# Fitting a minibinder to a Kribbella sigma-70 region 4 domain

A surface that mixes leucines and aromatic rings with charged side chains poses a chemical problem: a binder must bury the nonpolar groups without stranding the charges away from water. The target here, an RNA polymerase sigma-70 region 4 domain-containing protein from Kribbella, offered such a surface, mostly on helices. All structures and binding outcomes below were computed, not measured.

Target sequence: MSYDRALVEHLLPTLWDPGAVYGVPVPTAPPADMPKGSTNKKEGNVLFAHLADIRAGWFETDLTDNERRALLLRFGLDWTESEIATNQGTSQSRISVRLYTGVGKIVAQLNGGEFVEDAA

Starting minibinder, 73 residues with two helices: MKDFDISKLEEIKRKLREVAKKYYKVKKKYEESEKRGDKEAEYYEKQMEILQEIFDQLLDEFIRLVEEFWKNQ

Co-folded model of the target and the binder:
Amino acid sequence: MSYDRALVEHLLPTLWDPGAVYGVPVPTAPPADMPKGSTNKKEGNVLFAHLADIRAGWFETDLTDNERRALLLRFGLDWTESEIATNQGTSQSRISVRLYTGVGKIVAQLNGGEFVEDAA
Amino acid sequence: MKDFDISKLEEIKRKLREVAKKYYKVKKKYEESEKRGDKEAEYYEKQMEILQEIFDQLLDEFIRLVEEFWKNQ
């Protein structure tokens, strides 16, 4: 698969905002984020495949409690790393490492278990 | 229809932010009290522990509710 950090970081917020995703329980005709083409997909419905994958990645990846909480705060609640650091009683640089490790674990899980180093 | 579940998720998000704000305020008071050597530092430390526990419980509940939402899709 071709998951990288940027894609995982883009998808993570959808885990904690079901109301903004196509699966909104309010029955509206088209979803705001409707993929191109029909709903029964070929390759063109990549967004729905990514949403299913990020959900599986989150639940199947062996994240520590601190990593899980930091990821939720950063991507689910849109907290800054400094805010998370204050909350978790640590430095911003340790939170940056914690988030990097957590995202990397999810990327590896989604790519079949291979941890992918930052390509920079 | 699970409108109540969505409303509950938003409520927990709001509470998480509120508890974090209280924690930060108490943490600043703790740091000031510790510099002065006041006995109040012990009180603020206990408040920080309580707020952290509330925050952790809210986080775990939020995760559980999101899992339930997806389970019922």
């Amino acid at each position: 698969m071709s998951y990288d950090r940027a894609l995982v970081e883009h998808l993570l917020p959808t885990l904690w905002d079901p109301g903004a995703v196509y699966g909104v329980p309010v029955p509206t005709a088209p979803p705001a984020d409707m993929p191109k083409g029909s709903t029964n997909k070929k390759e063109g419905n990549v967004l729905f495949a990514h949403l299913a994958d990020i959900r599986a990645g989150w639940f199947e990846t062996d994240l520590t409690d601190n990593e899980r909480r930091a990821l939720l705060l950063r991507f689910g609640l849109d907290w800054t790393e400094s805010e998370i650091a204050t909350n978790q009683g640590t430095s911003q640089s340790r939170i940056s490492v914690r988030l990097y490790t957590g995202v990397g674990k999810i990327v590896a899980q989604l790519n079949g278990g291979e941890f992918v180093e930052d390509a920079a | 229809m699970k409108d109540f579940d969505i409303s509950k998720l938003e409520e927990i998000k709001r509470k998480l932010r509120e508890v974090a704000k209280k924690y930060y305020k108490v943490k600043k008071k703790y740091e000031e009290s510790e510099k002065r050597g006041d006995k109040e530092a012990e009180y603020y430390e206990k408040q920080m522990e309580i707020l952290q526990e509330i925050f952790d419980q809210l986080l775990d509940e939020f995760i559980r509710l999101v899992e339930e939402f997806w389970k019922n899709q």

Each round edited the best design so far, called the reference. The first reference was the starting design, which had no reliable bound pose.

## Round 1

With E10->Q in helix 1 and D56->M and V66->A in helix 2, the binder was predicted to bind less avidly than the reference. The edits removed two negative charges and shortened a hydrophobic side chain, but neither design docked convincingly, so contacts could not explain the drop.

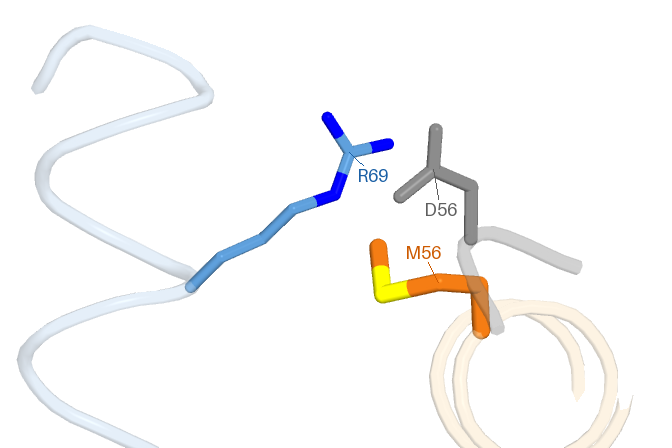
D56->M near target R69, with the old side chain gray, the new one orange and target residues blue. Dashes in these pictures mark polar contacts in a single prediction; some don't hold up in repeat predictions, and the text doesn't count them.

## Round 2

After M1->S in the terminal loop and L59->M and D60->A in helix 2, the modelled hold was about as tight as the reference's. The pose remained uncertain, leaving no contacts to interpret, and the starting design stayed.

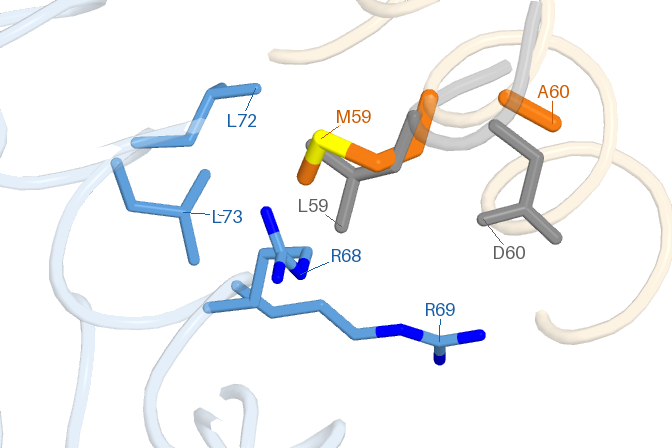
L59->M and D60->A with target R68, R69, L72 and L73.

## Round 3

For K27->E in helix 1 with E67->F and W70->D in helix 2, the computed verdict was unfavorable. A charge was reversed, one aromatic ring added and another removed, but without a trustworthy pose none could be blamed.

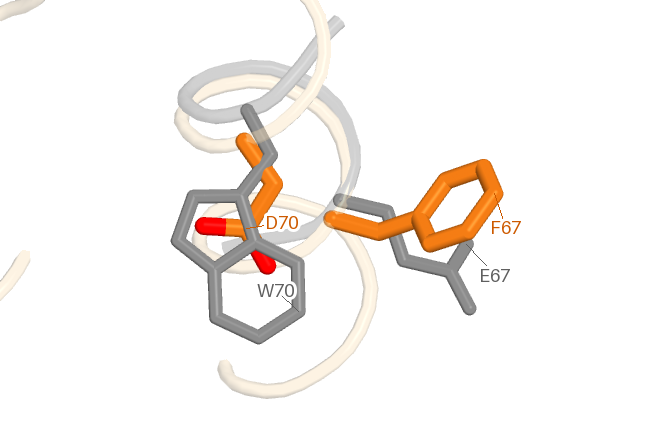
W70->D and E67->F, with the old binder laid onto the new pose and no target residue near enough to draw.

## Round 4

The K13->L variant, in helix 1, was expected to bind less avidly than the reference. This single edit suggested that lysine suited the position better than a hydrophobic leucine, although no dependable pose showed why.

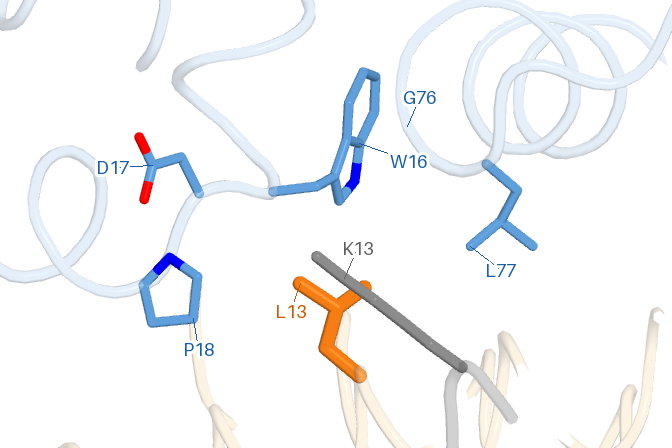
K13->L near target W16, D17 and P18.

## Round 5

After K2->M and A20->K in helix 1 and I63->R in helix 2, the binder was predicted to hold on far more tightly, and it became the reference.

A credible pose now appeared. Binder K20 lay against target W79 and E83, forming a salt bridge with the latter. Binder R63 paired with target D65 and packed against W16, R68 and L72, despite the like charge on R68. Binder M2 only grazed target Y22. Lysine and arginine can lay their aliphatic stems on a nonpolar surface while their tips reach an acid, which plausibly helped, but no edit was isolated.

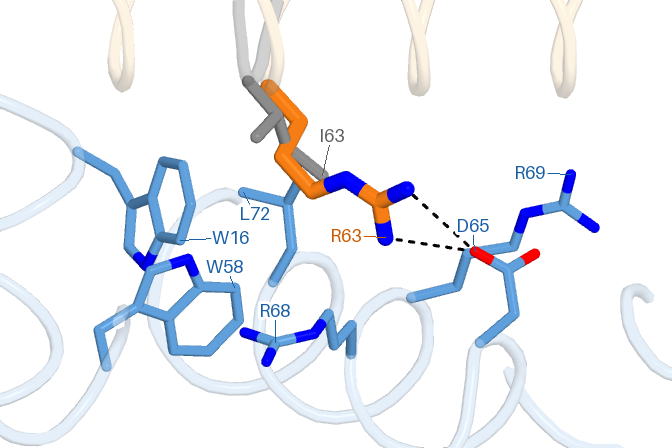
I63->R among target W16, D65, R68 and L72.

## Round 6

R63->Y drew an unfavorable prediction, so arginine stayed. The tyrosine still packed against target R68 and L72 and exchanged W16 for W58, but could not form the salt bridge with D65. Hydrogen bonds from binder D56 to target N87 and from binder E67 to target W58 also disappeared. Ring packing apparently made a poor substitute for the charge pair.

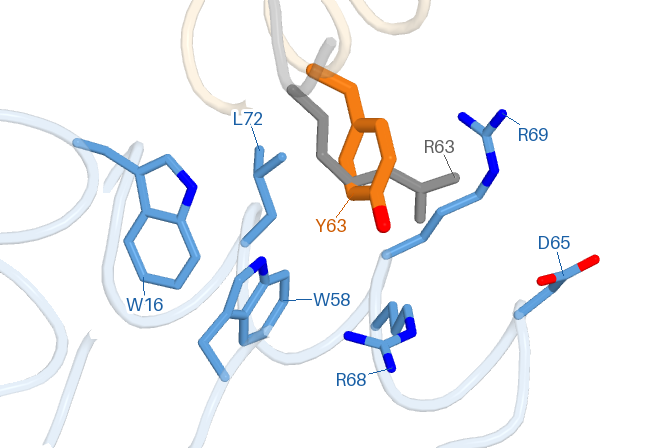
R63->Y with target W58, D65, R68 and L72.

## Round 7

The L9->F variant, in helix 1, was predicted to bind less avidly than the reference. Both side chains rested on target P18. Elsewhere, binder D56 gained a salt bridge with target R69 and binder W70 reached L15, while binder R63 left target W16 and R68 and binder E67 lost its bond to W58. The ring may have been too bulky, but these mixed changes did not settle the cause.

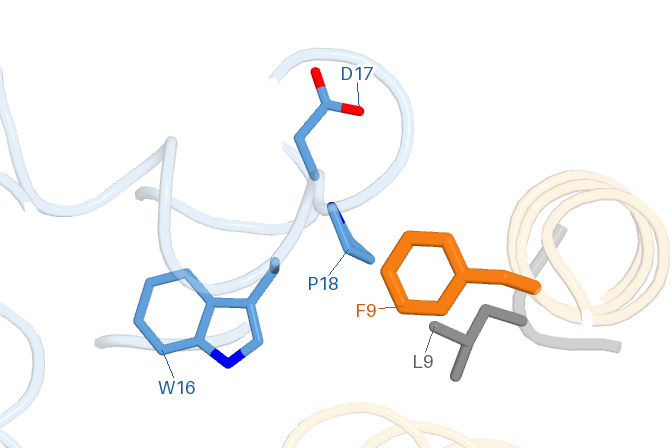
L9->F beside target W16, D17 and P18.

## Round 8

After I6->M, L9->V and L59->R, the modelled hold was looser than the reference's. Binder residue 6, in helix 1, moved from target G19 to P18, while the shorter V9 lost P18. Binder L59 had nestled against target R69, L72 and L73; arginine gave up L72 and brought a positive charge close to R69. That mismatch may have outweighed its new hydrogen bond to N87 and binder F62's new contact with L77, though the edits were not separated.

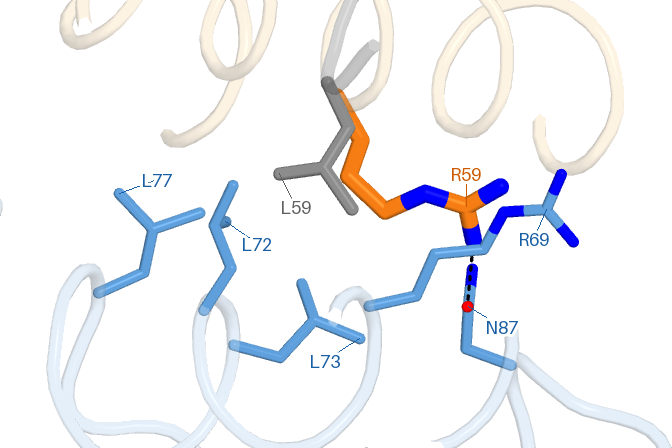
L59->R among target R69, L72, L73 and N87.

## Round 9

For Q52->G with W70->H, both in helix 2, the prediction was strongly unfavorable, and the pose became unreliable. Binder Q52 had packed against target N87 and hydrogen-bonded to its backbone. Binder W70 had bonded to the backbone of target L15 and covered P18, V21, R55 and F59. Glycine removes a side chain and tends to destabilize helices, while histidine offers less surface than tryptophan, so either could have contributed.

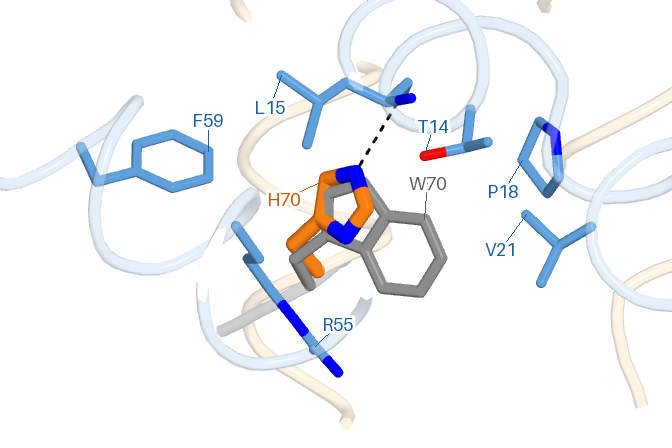
W70->H with target L15, P18, V21, R55 and F59.

## Round 10

The V66->I variant was predicted to bind more avidly and became the reference. Both residues packed against target W16, and isoleucine's extra carbon probably filled that space better. Binder R63 again left target W16 and R68, and binder E67 lost its bond to W58, so those contacts looked dispensable.

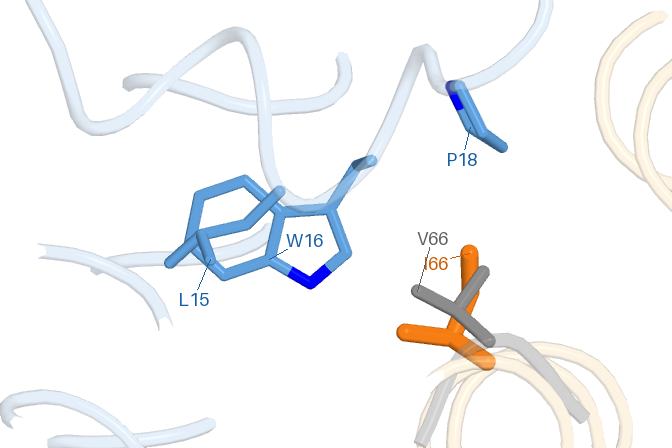
V66->I beside target L15, W16 and P18.

## Round 11

After S7->Y and L9->I in helix 1, the computed hold was tighter, and both edits were carried forward. Binder L9 had by now only brushed target P18, whereas isoleucine sat against it, and binder F62 gained contact with target L77. Neither residue at position 7 touched the target consistently. The contacts pointed toward I9, but a contribution from Y7 could not be excluded.

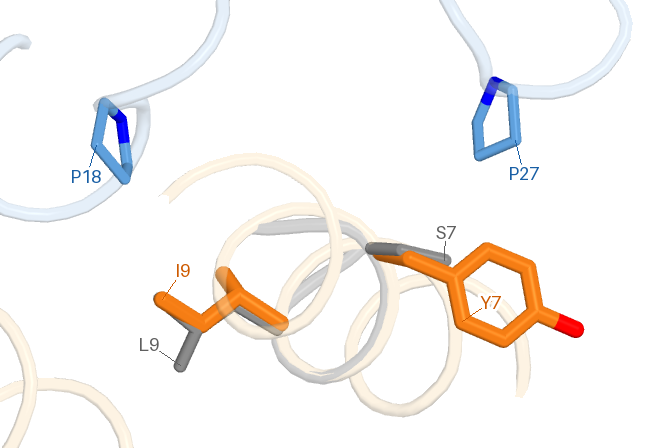
L9->I and S7->Y with target P18 and P27.

## Round 12

The predicted effect of E67->A was neutral, and the reference stayed. Alanine packed against target F59 as glutamate had, suggesting that the carboxylate added little. Binder L59 lost contact with target L73 at no evident cost.

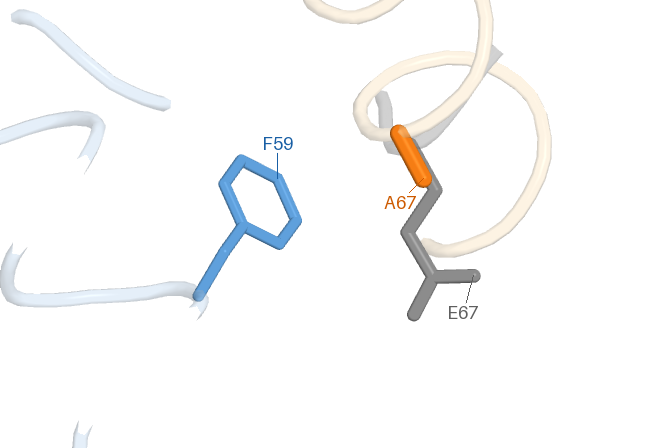
E67->A beside target F59.

## Round 13

The variant with Q52->H, R63->W and W70->F was expected to bind far less avidly than the reference. Binder residue 52 only skimmed target N87 either way. W63 packed against target W58, R68 and L72 but forfeited the D65 salt bridge, as tyrosine had. F70, lacking a ring NH, lost the hydrogen bond to target L15, along with packing on P18 and Y22; binder M2 also left Y22. The two lost polar contacts were plausible, though unseparated, causes.

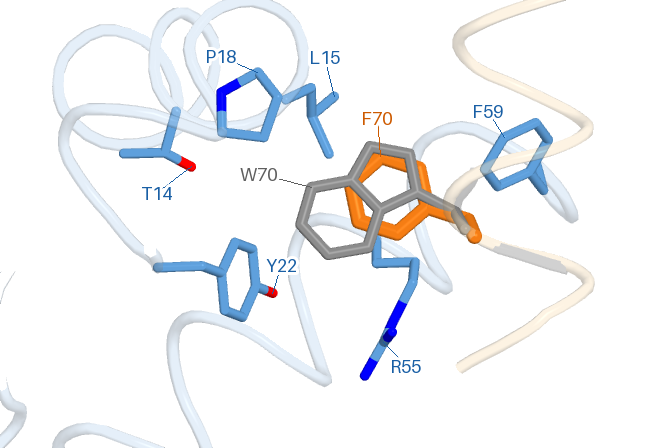
W70->F with target L15, P18, Y22, R55 and F59.

## Round 14

After K20->D and F55->N, the predicted hold was far looser, and no dependable pose remained. Aspartate put a negative charge where binder K20 had paired with target E83. Asparagine replaced the helix 2 ring that had covered target L73 and W79. Either mismatch could have undone the patch around W79.

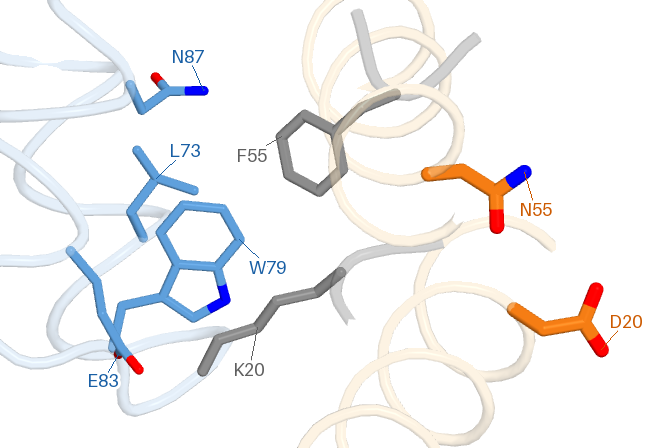
F55->N and K20->D with target L73, W79, E83 and N87.

## Round 15

For Y24->F and K35->G in helix 1, the computed verdict was neutral, and neither was kept. Binder Y24 had packed against target E83; phenylalanine also reached W79 and T86, and binder K27 met T86. Position 35 had no lasting target contact. The gains may have been offset as binder L59 left target L73 and binder D60 lost its salt bridge with R69.

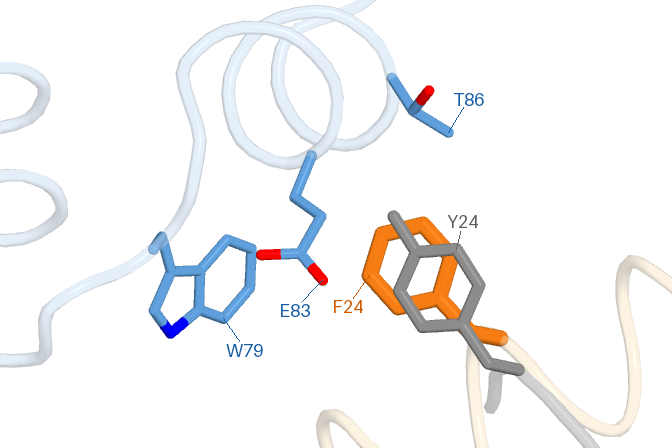
Y24->F with target W79, E83 and T86.

## Round 16

The variant with S33->A and W70->H was expected to bind about as well as the reference, which stayed. Binder position 33, in helix 1, made no persistent target contact. Histidine, which has a ring NH, kept the bond to the backbone of target L15 and packed against L15, R55 and F59, though not P18 or Y22. The L59 and D60 contacts lost in round 15 were lost here too. This tolerance cast suspicion on Q52->G in round 9, although the reference had changed since.

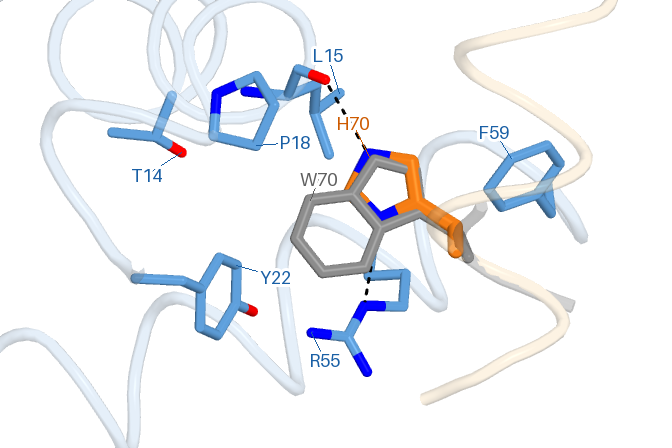
W70->H with target L15, P18, Y22, R55 and F59.

## What the target wants

The best design came from round 11 and carried K2->M, S7->Y, L9->I, A20->K, I63->R and V66->I. It had a confident modelled interface and was predicted to bind far better than the start.

Final sequence: MMDFDIYKIEEIKRKLREVKKKYYKVKKKYEESEKRGDKEAEYYEKQMEILQEIFDQLLDEFRRLIEEFWKNQ

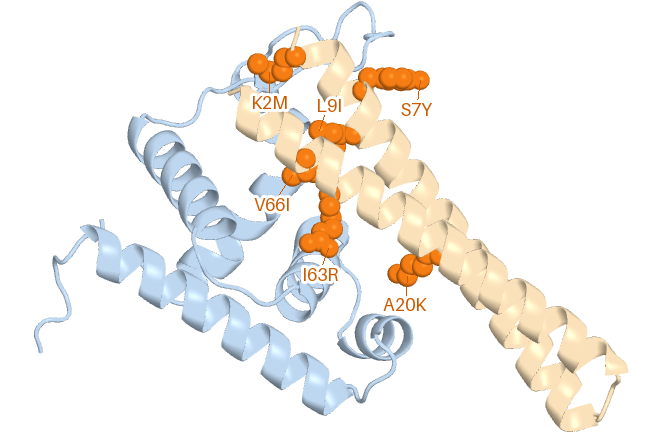
The final complex, with the target pale blue, the binder pale orange and side chains that differ from the start as orange spheres.

The predictions favored a hydrophobic binder face: I9 on target P18, I66 on W16, F55 on L73 and W79, and L59 and F62 around L72. Binder M2, I6 and F69 extended it over target P18 and Y22. At position 70, a ring able to donate a hydrogen bond to the backbone of target L15 appeared best.

Around this face, the models favored complementary charges: binder K13, K20 and R63 opposite target D17, E83 and D65, and binder D56 and D60 opposite R69. Only the lysine at 13 and the arginine at 63 were tested by single edits.

The predictions argued against phenylalanine at binder position 9, leucine at 13 and an aromatic ring at 63. Less certainly, because these edits came in groups, they disfavored an acid at 20, glycine at 52, a small polar residue at 55, arginine at 59 and phenylalanine at 70.